The target is the predicted cell division protein SepF from Mycoplasmatota.

Target sequence: MFFKKKKKQNTNYIKSSDKIIIKQLETDEDSVILDLADKLIDGAPLILNFDLLNVDAANKVIAFFSGVVYTLKGNIETINETVFLFANEEAFLDGSLKRFLENL

Starting minibinder: SEEVKEELRELVEELREALKEGKLGEAIETVNDIIEVVAESQEDEELREEVKIKFKKVILQFVEGKISDEEFLEKIEELIEEFV

The predicted pose of the binder on its target:
Amino acid sequence: MFFKKKKKQNTNYIKSSDKIIIKQLETDEDSVILDLADKLIDGAPLILNFDLLNVDAANKVIAFFSGVVYTLKGNIETINETVFLFANEEAFLDGSLKRFLENL
Amino acid sequence: SEEVKEELRELVEELREALKEGKLGEAIETVNDIIEVVAESQEDEELREEVKIKFKKVILQFVEGKISDEEFLEKIEELIEEFV
Repeated sequence: MFFKKKKKQNTNYIKSSDKIIIKQLETDEDSVILDLADKLIDGAPLILNFDLLNVDAANKVIAFFSGVVYTLKGNIETINETVFLFANEEAFLDGSLKRFLENL
Repeated sequence: SEEVKEELRELVEELREALKEGKLGEAIETVNDIIEVVAESQEDEELREEVKIKFKKVILQFVEGKISDEEFLEKIEELIEEFV
């Protein structure tokens, strides 16, 4: 019997804190930003460091991800002055992101 | 003591495996376990606080994306050697 059913139930749960992508941004190019957004939409929390971007570029990208997160009903957490965590609503449900942030 | 050093060797190997698998949540949890073991092995409060400050600084560098997985592991090993 070759029916796919198995992928239905989370046969191998991966907690949200183990899906985190860390990136120190060197550019605000659309292709880079949109690739990161796709990962965020798919459930990977993003830790983005803006300290290499000028203020106008950093504000543009932060505003973009704020809009994405809003649509996803997610949250933005500040790690420090230039480092933020962006994650969708589902990523926060298992408590692992909260624990990760507390462990910093 | 030799018990502390053996426990730390095991934790470092656990950290290495978590980083190899890209499990950042597990990696950070493991470093905090390392901090607890190293801090508890210190004689006084000032040394315990110094341990926490130095290890947390390395964690922050990693989370800021400023150091690679390999650099992170190396820096953790260096701090263990400094205090233990």

None of these binders was made or tested, and all structures and binding effects are predictions.

The first design combined I28T in the binder's helix 2 with I59F in helix 3, and predicted binding was weaker than for the starting sequence, which remained the reference. I28 had rested against the target's F100 and N103, while the smaller threonine reached only F100. F59 made fuller contact with the target's L104, but the binder's N32 lost its hydrogen bond to the N103 backbone, and its V63 came away from the target's I79. Either mutation could have been responsible.

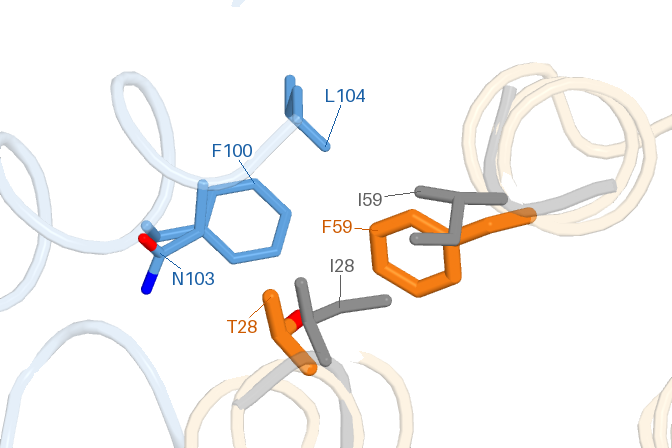
I28T/I59F beside the target's F100, N103 and L104, with old side chains in gray, new ones in orange and target residues in blue. Throughout, dashed lines are the polar contacts of just the one model drawn; the text counts only contacts that most of the models share.

K56L, in helix 3, was computed to be highly unfavorable. The lysine had hydrogen-bonded to the backbone of the target's N103 and lain against L104. With leucine, the binder could not be placed reliably on the target. Leucine's side chain cannot donate a hydrogen bond, which may explain the loss.

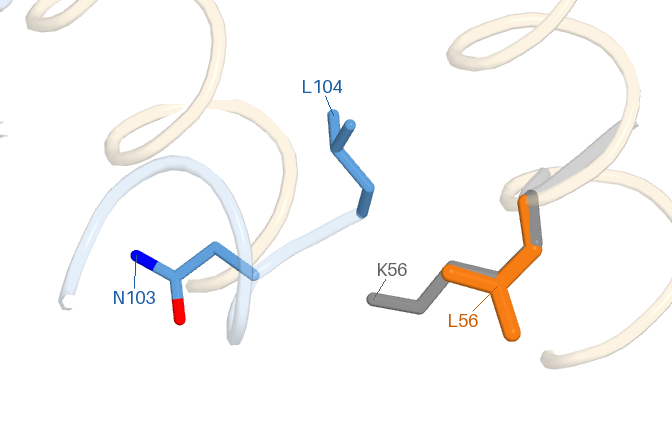
K56L laid onto the earlier design's pose, with the target's N103 and L104.

Two arginines in helix 3, K56R/E64R, had a strongly negative predicted effect. R56 kept the positive charge but found no lasting partner in place of the target's N103 and L104. R64 retained a backbone hydrogen bond to the target's N49 and contact with V83, but lost the hydrogen bond to N80. The binder also shifted, and its V63 left the target's I79. Charge alone evidently did not preserve the lysine's contacts, although the two mutations could not be judged separately.

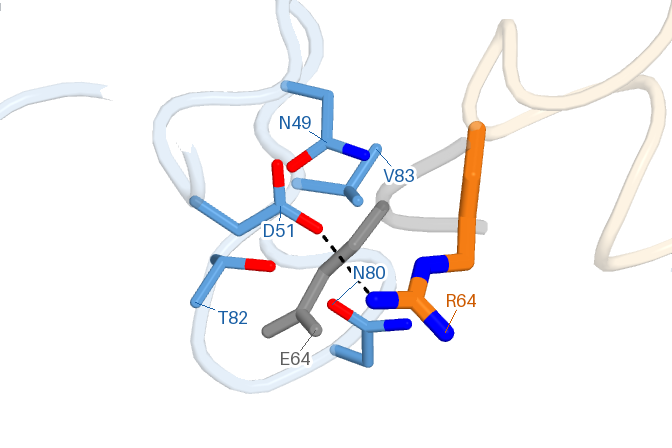
E64R with the target's N49, D51, N80, T82 and V83.

E64A left predicted binding about the same, and the reference stood. The glutamate had engaged the target's N49, N80 and V83, whereas alanine made just a backbone hydrogen bond to N80. The glutamate side chain therefore seemed dispensable, with the caveat that this binder settled into a different pose.

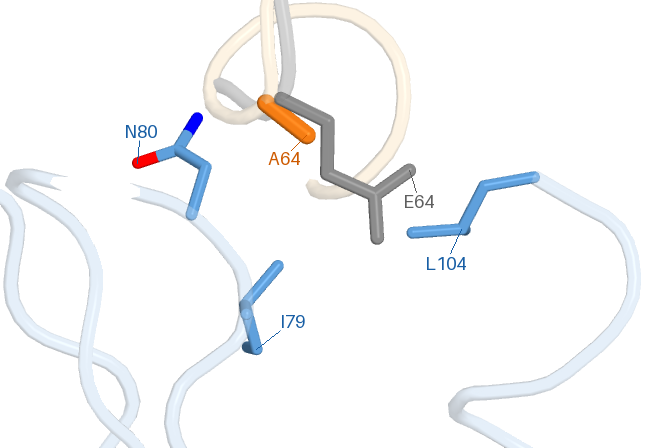
E64A, with the old binder laid onto the new pose, near the target's I79, N80 and L104.

The G25W/K56N design, altered in helices 2 and 3, was expected to be a much weaker binder. No trustworthy pose emerged. In the reference, the backbone of G25 hydrogen-bonded to the target's S17 backbone and to D18, a close approach that probably left little room for tryptophan. Asparagine may also have been too short to reach the target's N103 as K56 had.

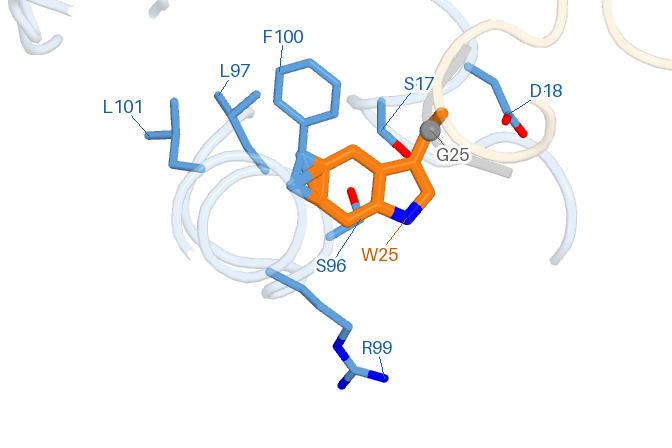
G25W with the target's S17, D18, S96, L97, R99, F100 and L101.

With E29Q in helix 2, predicted binding was stronger, and this design became the reference. The glutamate had formed a salt bridge with the target's K15, while glutamine hydrogen-bonded to N103 instead. Elsewhere, the binder's E7 gained contact with the target's F2. A neutral amide can both donate and accept hydrogen bonds, so it suits an asparagine partner, and that pairing may have been worth more than the salt bridge.

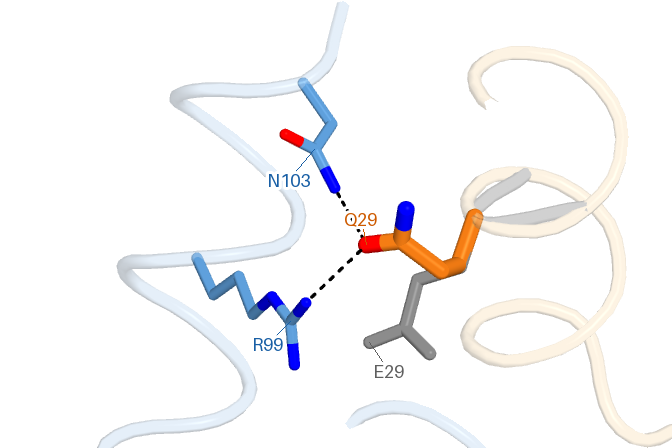
E29Q, with the old binder laid onto the new pose, beside the target's R99 and N103.

L24V, also in helix 2, was computed to be favorable and joined E29Q in the reference. Leucine had touched the target's I20 and I22. Valine kept both and added F100, while the binder's F62 came to rest against I22. Although valine is smaller, its compact, branched shape may have let these hydrophobic surfaces fit together more closely.

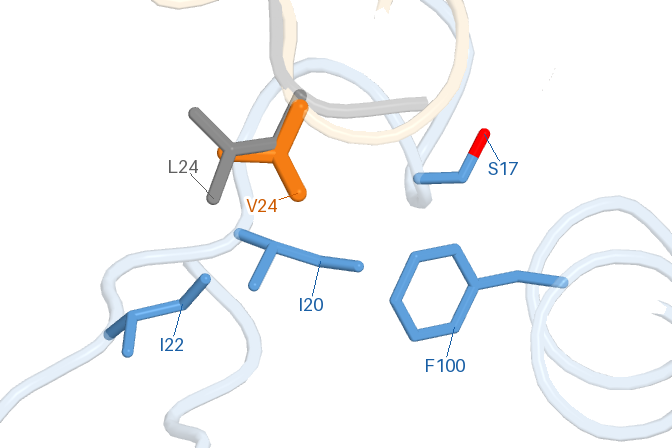
L24V among the target's S17, I20, I22 and F100.

K23R, in the loop before helix 2, made no appreciable difference to predicted binding and was not kept. Arginine leaned on the target's D18 just as lysine had. Neither formed a salt bridge with it, despite their positive charge.

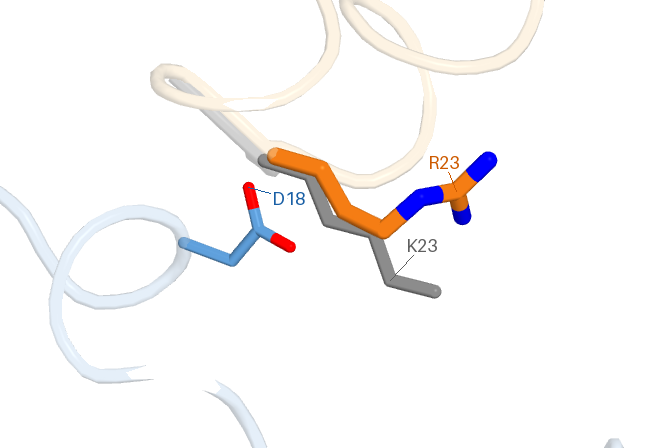
K23R next to the target's D18.

The predicted effect of E10H/K23A was neutral, leaving the reference unchanged. Position 10, in helix 1, had no persistent contact with the target as either glutamate or histidine. Alanine at 23 still touched the target's D18, suggesting that this contact needed neither a long side chain nor a charge.

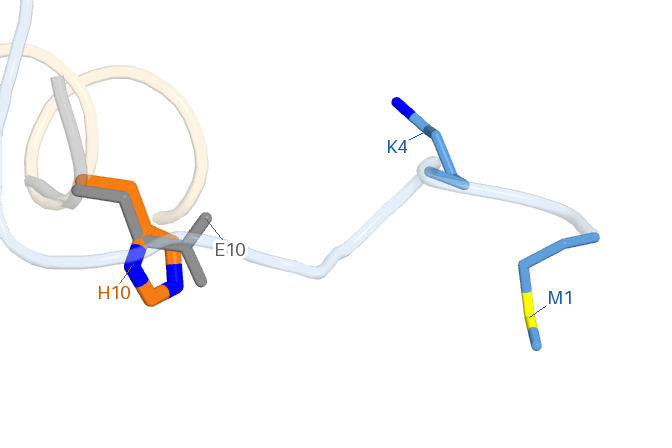
E10H with the target's M1 and K4.

E26K reversed a charge in helix 2, and predicted binding stayed about level, so it was not carried forward. The glutamate had sat close to the target's D18, which is also negative. Lysine removed that pairing of like charges and preserved the backbone hydrogen bond to D18, but added no new contact. Relieving the repulsion was apparently not enough by itself.

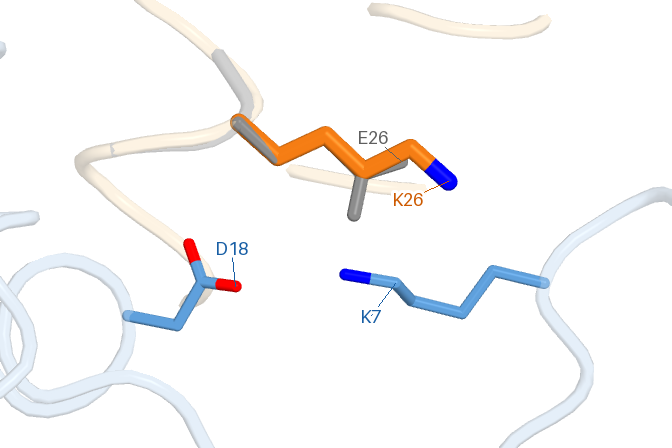
E26K with the target's K7 and D18.

E64P was expected to give a weaker binder and was set aside. Proline kept the backbone hydrogen bond to the target's N49 and sat against V83, but the hydrogen bond to N80 disappeared, as did the contact between the binder's V63 and the target's I79. Since alanine had been tolerated here, the cost may have come from proline's rigid ring constraining the end of helix 3 more than from the missing glutamate.

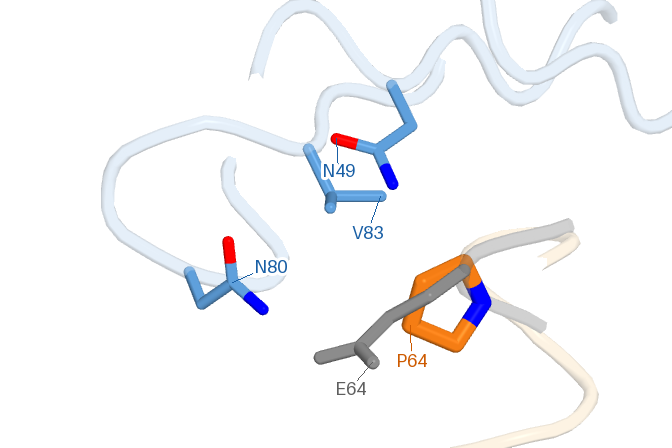
E64P beside the target's N49, N80 and V83.

For G25R/Q29I, both in helix 2, the predicted effect was strongly negative. Arginine found plenty of partners on the target: hydrogen bonds to S16 and S96, a salt bridge with D18, and packing against S96 and F100. However, glycine's backbone bonds to S17 and D18 were gone, along with the one from the binder's E26 to D18. Isoleucine also gave up glutamine's hydrogen bond to the target's N103. The new side-chain contacts seemed a poor trade for these combined losses.

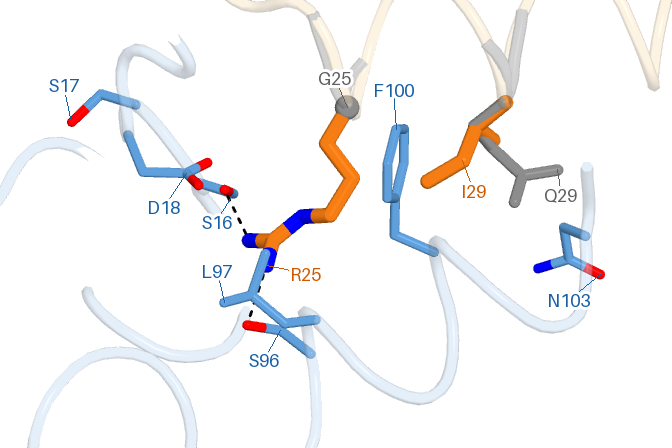
G25R/Q29I with the target's S16, S17, D18, S96, L97, F100 and N103.

E7L, in helix 1, was computed to be roughly neutral and was not retained. The glutamate had only grazed the target's F3, and leucine made no consistent contact, so this position appeared to contribute little to the interface.

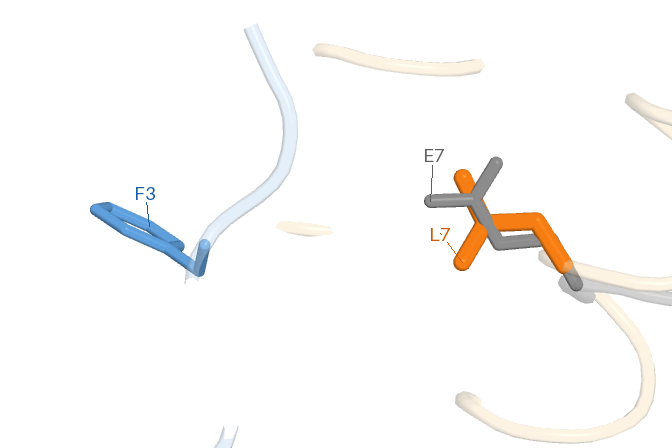
E7L with the target's F3.

The K23L/E26T design was expected to be a stronger binder and became the reference. Leucine lay against the target's D18, as lysine had. Threonine kept the backbone hydrogen bond to D18, removed the neighboring negative charge and added a side-chain hydrogen bond to the same aspartate. A short hydroxyl side chain is a good partner for a carboxylate and offered something E26K had not. That made T26 the likelier source of the gain, though neither mutation was tried alone.

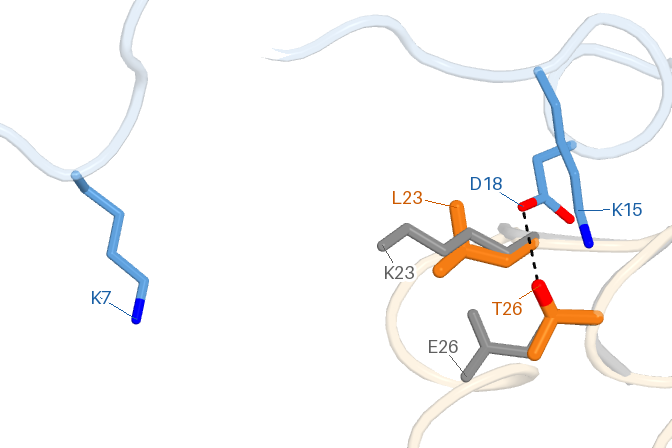
K23L/E26T with the target's K7, K15 and D18.

Predicted binding was essentially unchanged by E64F, and the reference kept its glutamate. Phenylalanine preserved the backbone bond to the target's N49 and the contact with V83, while exchanging the N80 hydrogen bond for packing against I79. The binder's V63 lost its own contact with I79, so the ring may simply have taken over that role.

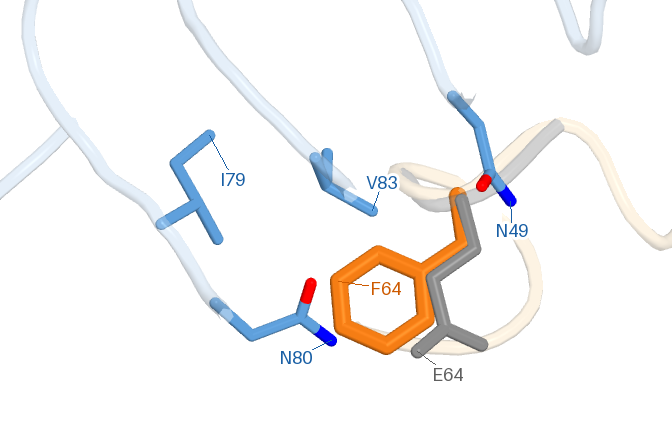
E64F among the target's N49, I79, N80 and V83.

G25P made predicted binding far weaker. Proline pressed against the target's D18, I20 and F100 but lost glycine's backbone bonds to S17 and D18. The binder's T26 also lost its hydrogen bonds to D18, and its K56 parted from the target's L104. New contacts, from the binder's L23 to the target's K19 and between the backbones of binder V24 and target D18, did not compensate. Proline adds bulk and has no backbone NH to donate, and both features probably disrupted this close fit.

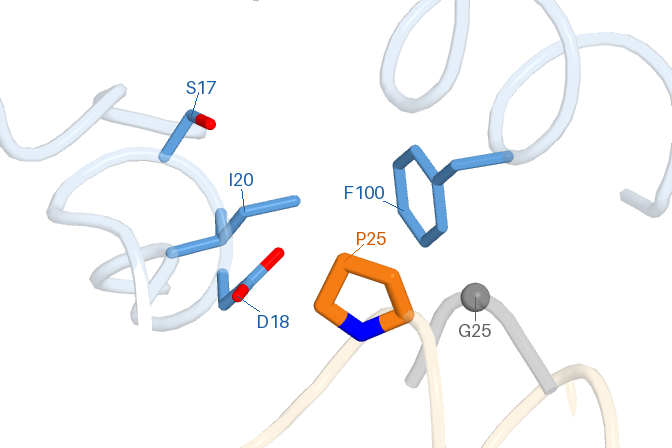
G25P with the target's S17, D18, I20 and F100.

V24A/T26K was computed to be very unfavorable. Alanine reached only the target's I22, giving up I20 and F100, and lysine touched D18 without hydrogen-bonding to it. The losses spread along the binder: G25 lost its bond to the target's D18, Q29 its bond to N103, and K56 its contact with L104. Lysine at 26 had earlier matched glutamate, which hinted that the undersized alanine mattered, but here it displaced threonine, so both mutations may have contributed.

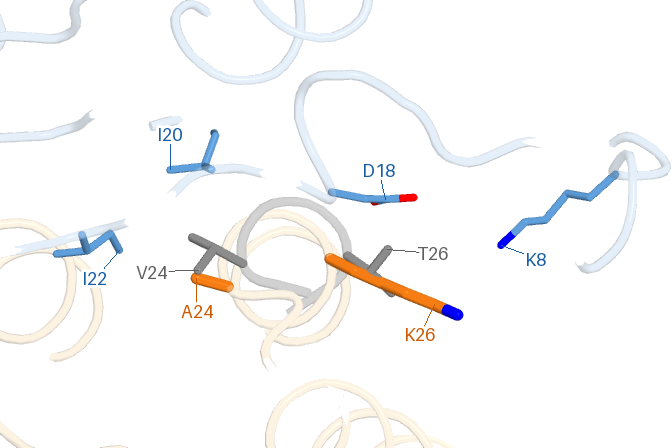
V24A/T26K, with the old binder laid onto the new pose, near the target's K8, D18, I20 and I22.

The best design overall was K23L/L24V/E26T/E29Q. Its predicted binding was far stronger than that of the starting sequence, and its interface was modelled with confidence.

Final sequence: SEEVKEELRELVEELREALKEGLVGTAIQTVNDIIEVVAESQEDEELREEVKIKFKKVILQFVEGKISDEEFLEKIEELIEEFV

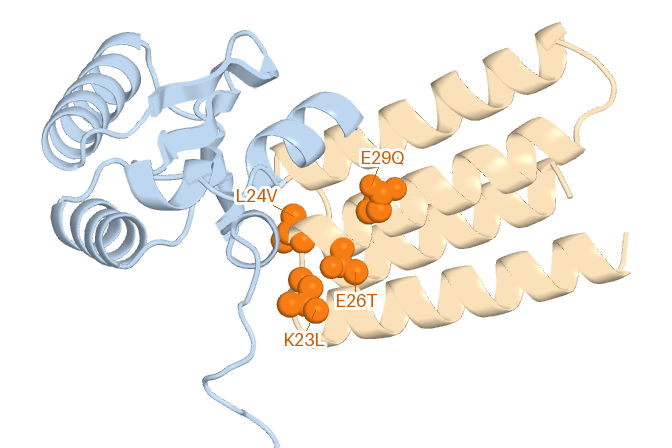
The whole final complex, with the target in pale blue, the binder in pale orange and the side chains that differ from the start as orange spheres.

Against SepF, the predictions favored a binder that brought the start of helix 2 close enough to the target's S17 and D18 for backbone hydrogen bonds. That meant glycine at binder position 25, since every design that replaced it fared far worse, even when it gained other contacts. Threonine at 26 added a hydroxyl partner for D18 and was favored together with leucine at 23, an otherwise permissive position. At 24, valine suited the target's hydrophobic I20, I22 and F100 better than leucine, with the binder's I28 and F62 covering parts of the same patch.

Around the target's N103, the predictions favored hydrogen-bonding side chains: glutamine over glutamate at 29, alongside the original N32 and K56. No design did well without that lysine, though only leucine was tried there alone. Farther along the binder, V63 supplied a hydrophobic partner for the target's I47 and I79, and K66 a positive charge for D51. Position 64 accepted glutamate, alanine or phenylalanine, and the changes in helix 1 mattered little.

The computed results argued against proline at 25 or 64, bulky residues at 25, and replacing K56. Less certainly, because each came with a second mutation, they also argued against shrinking V24 to alanine, giving up T26, or making I28 polar.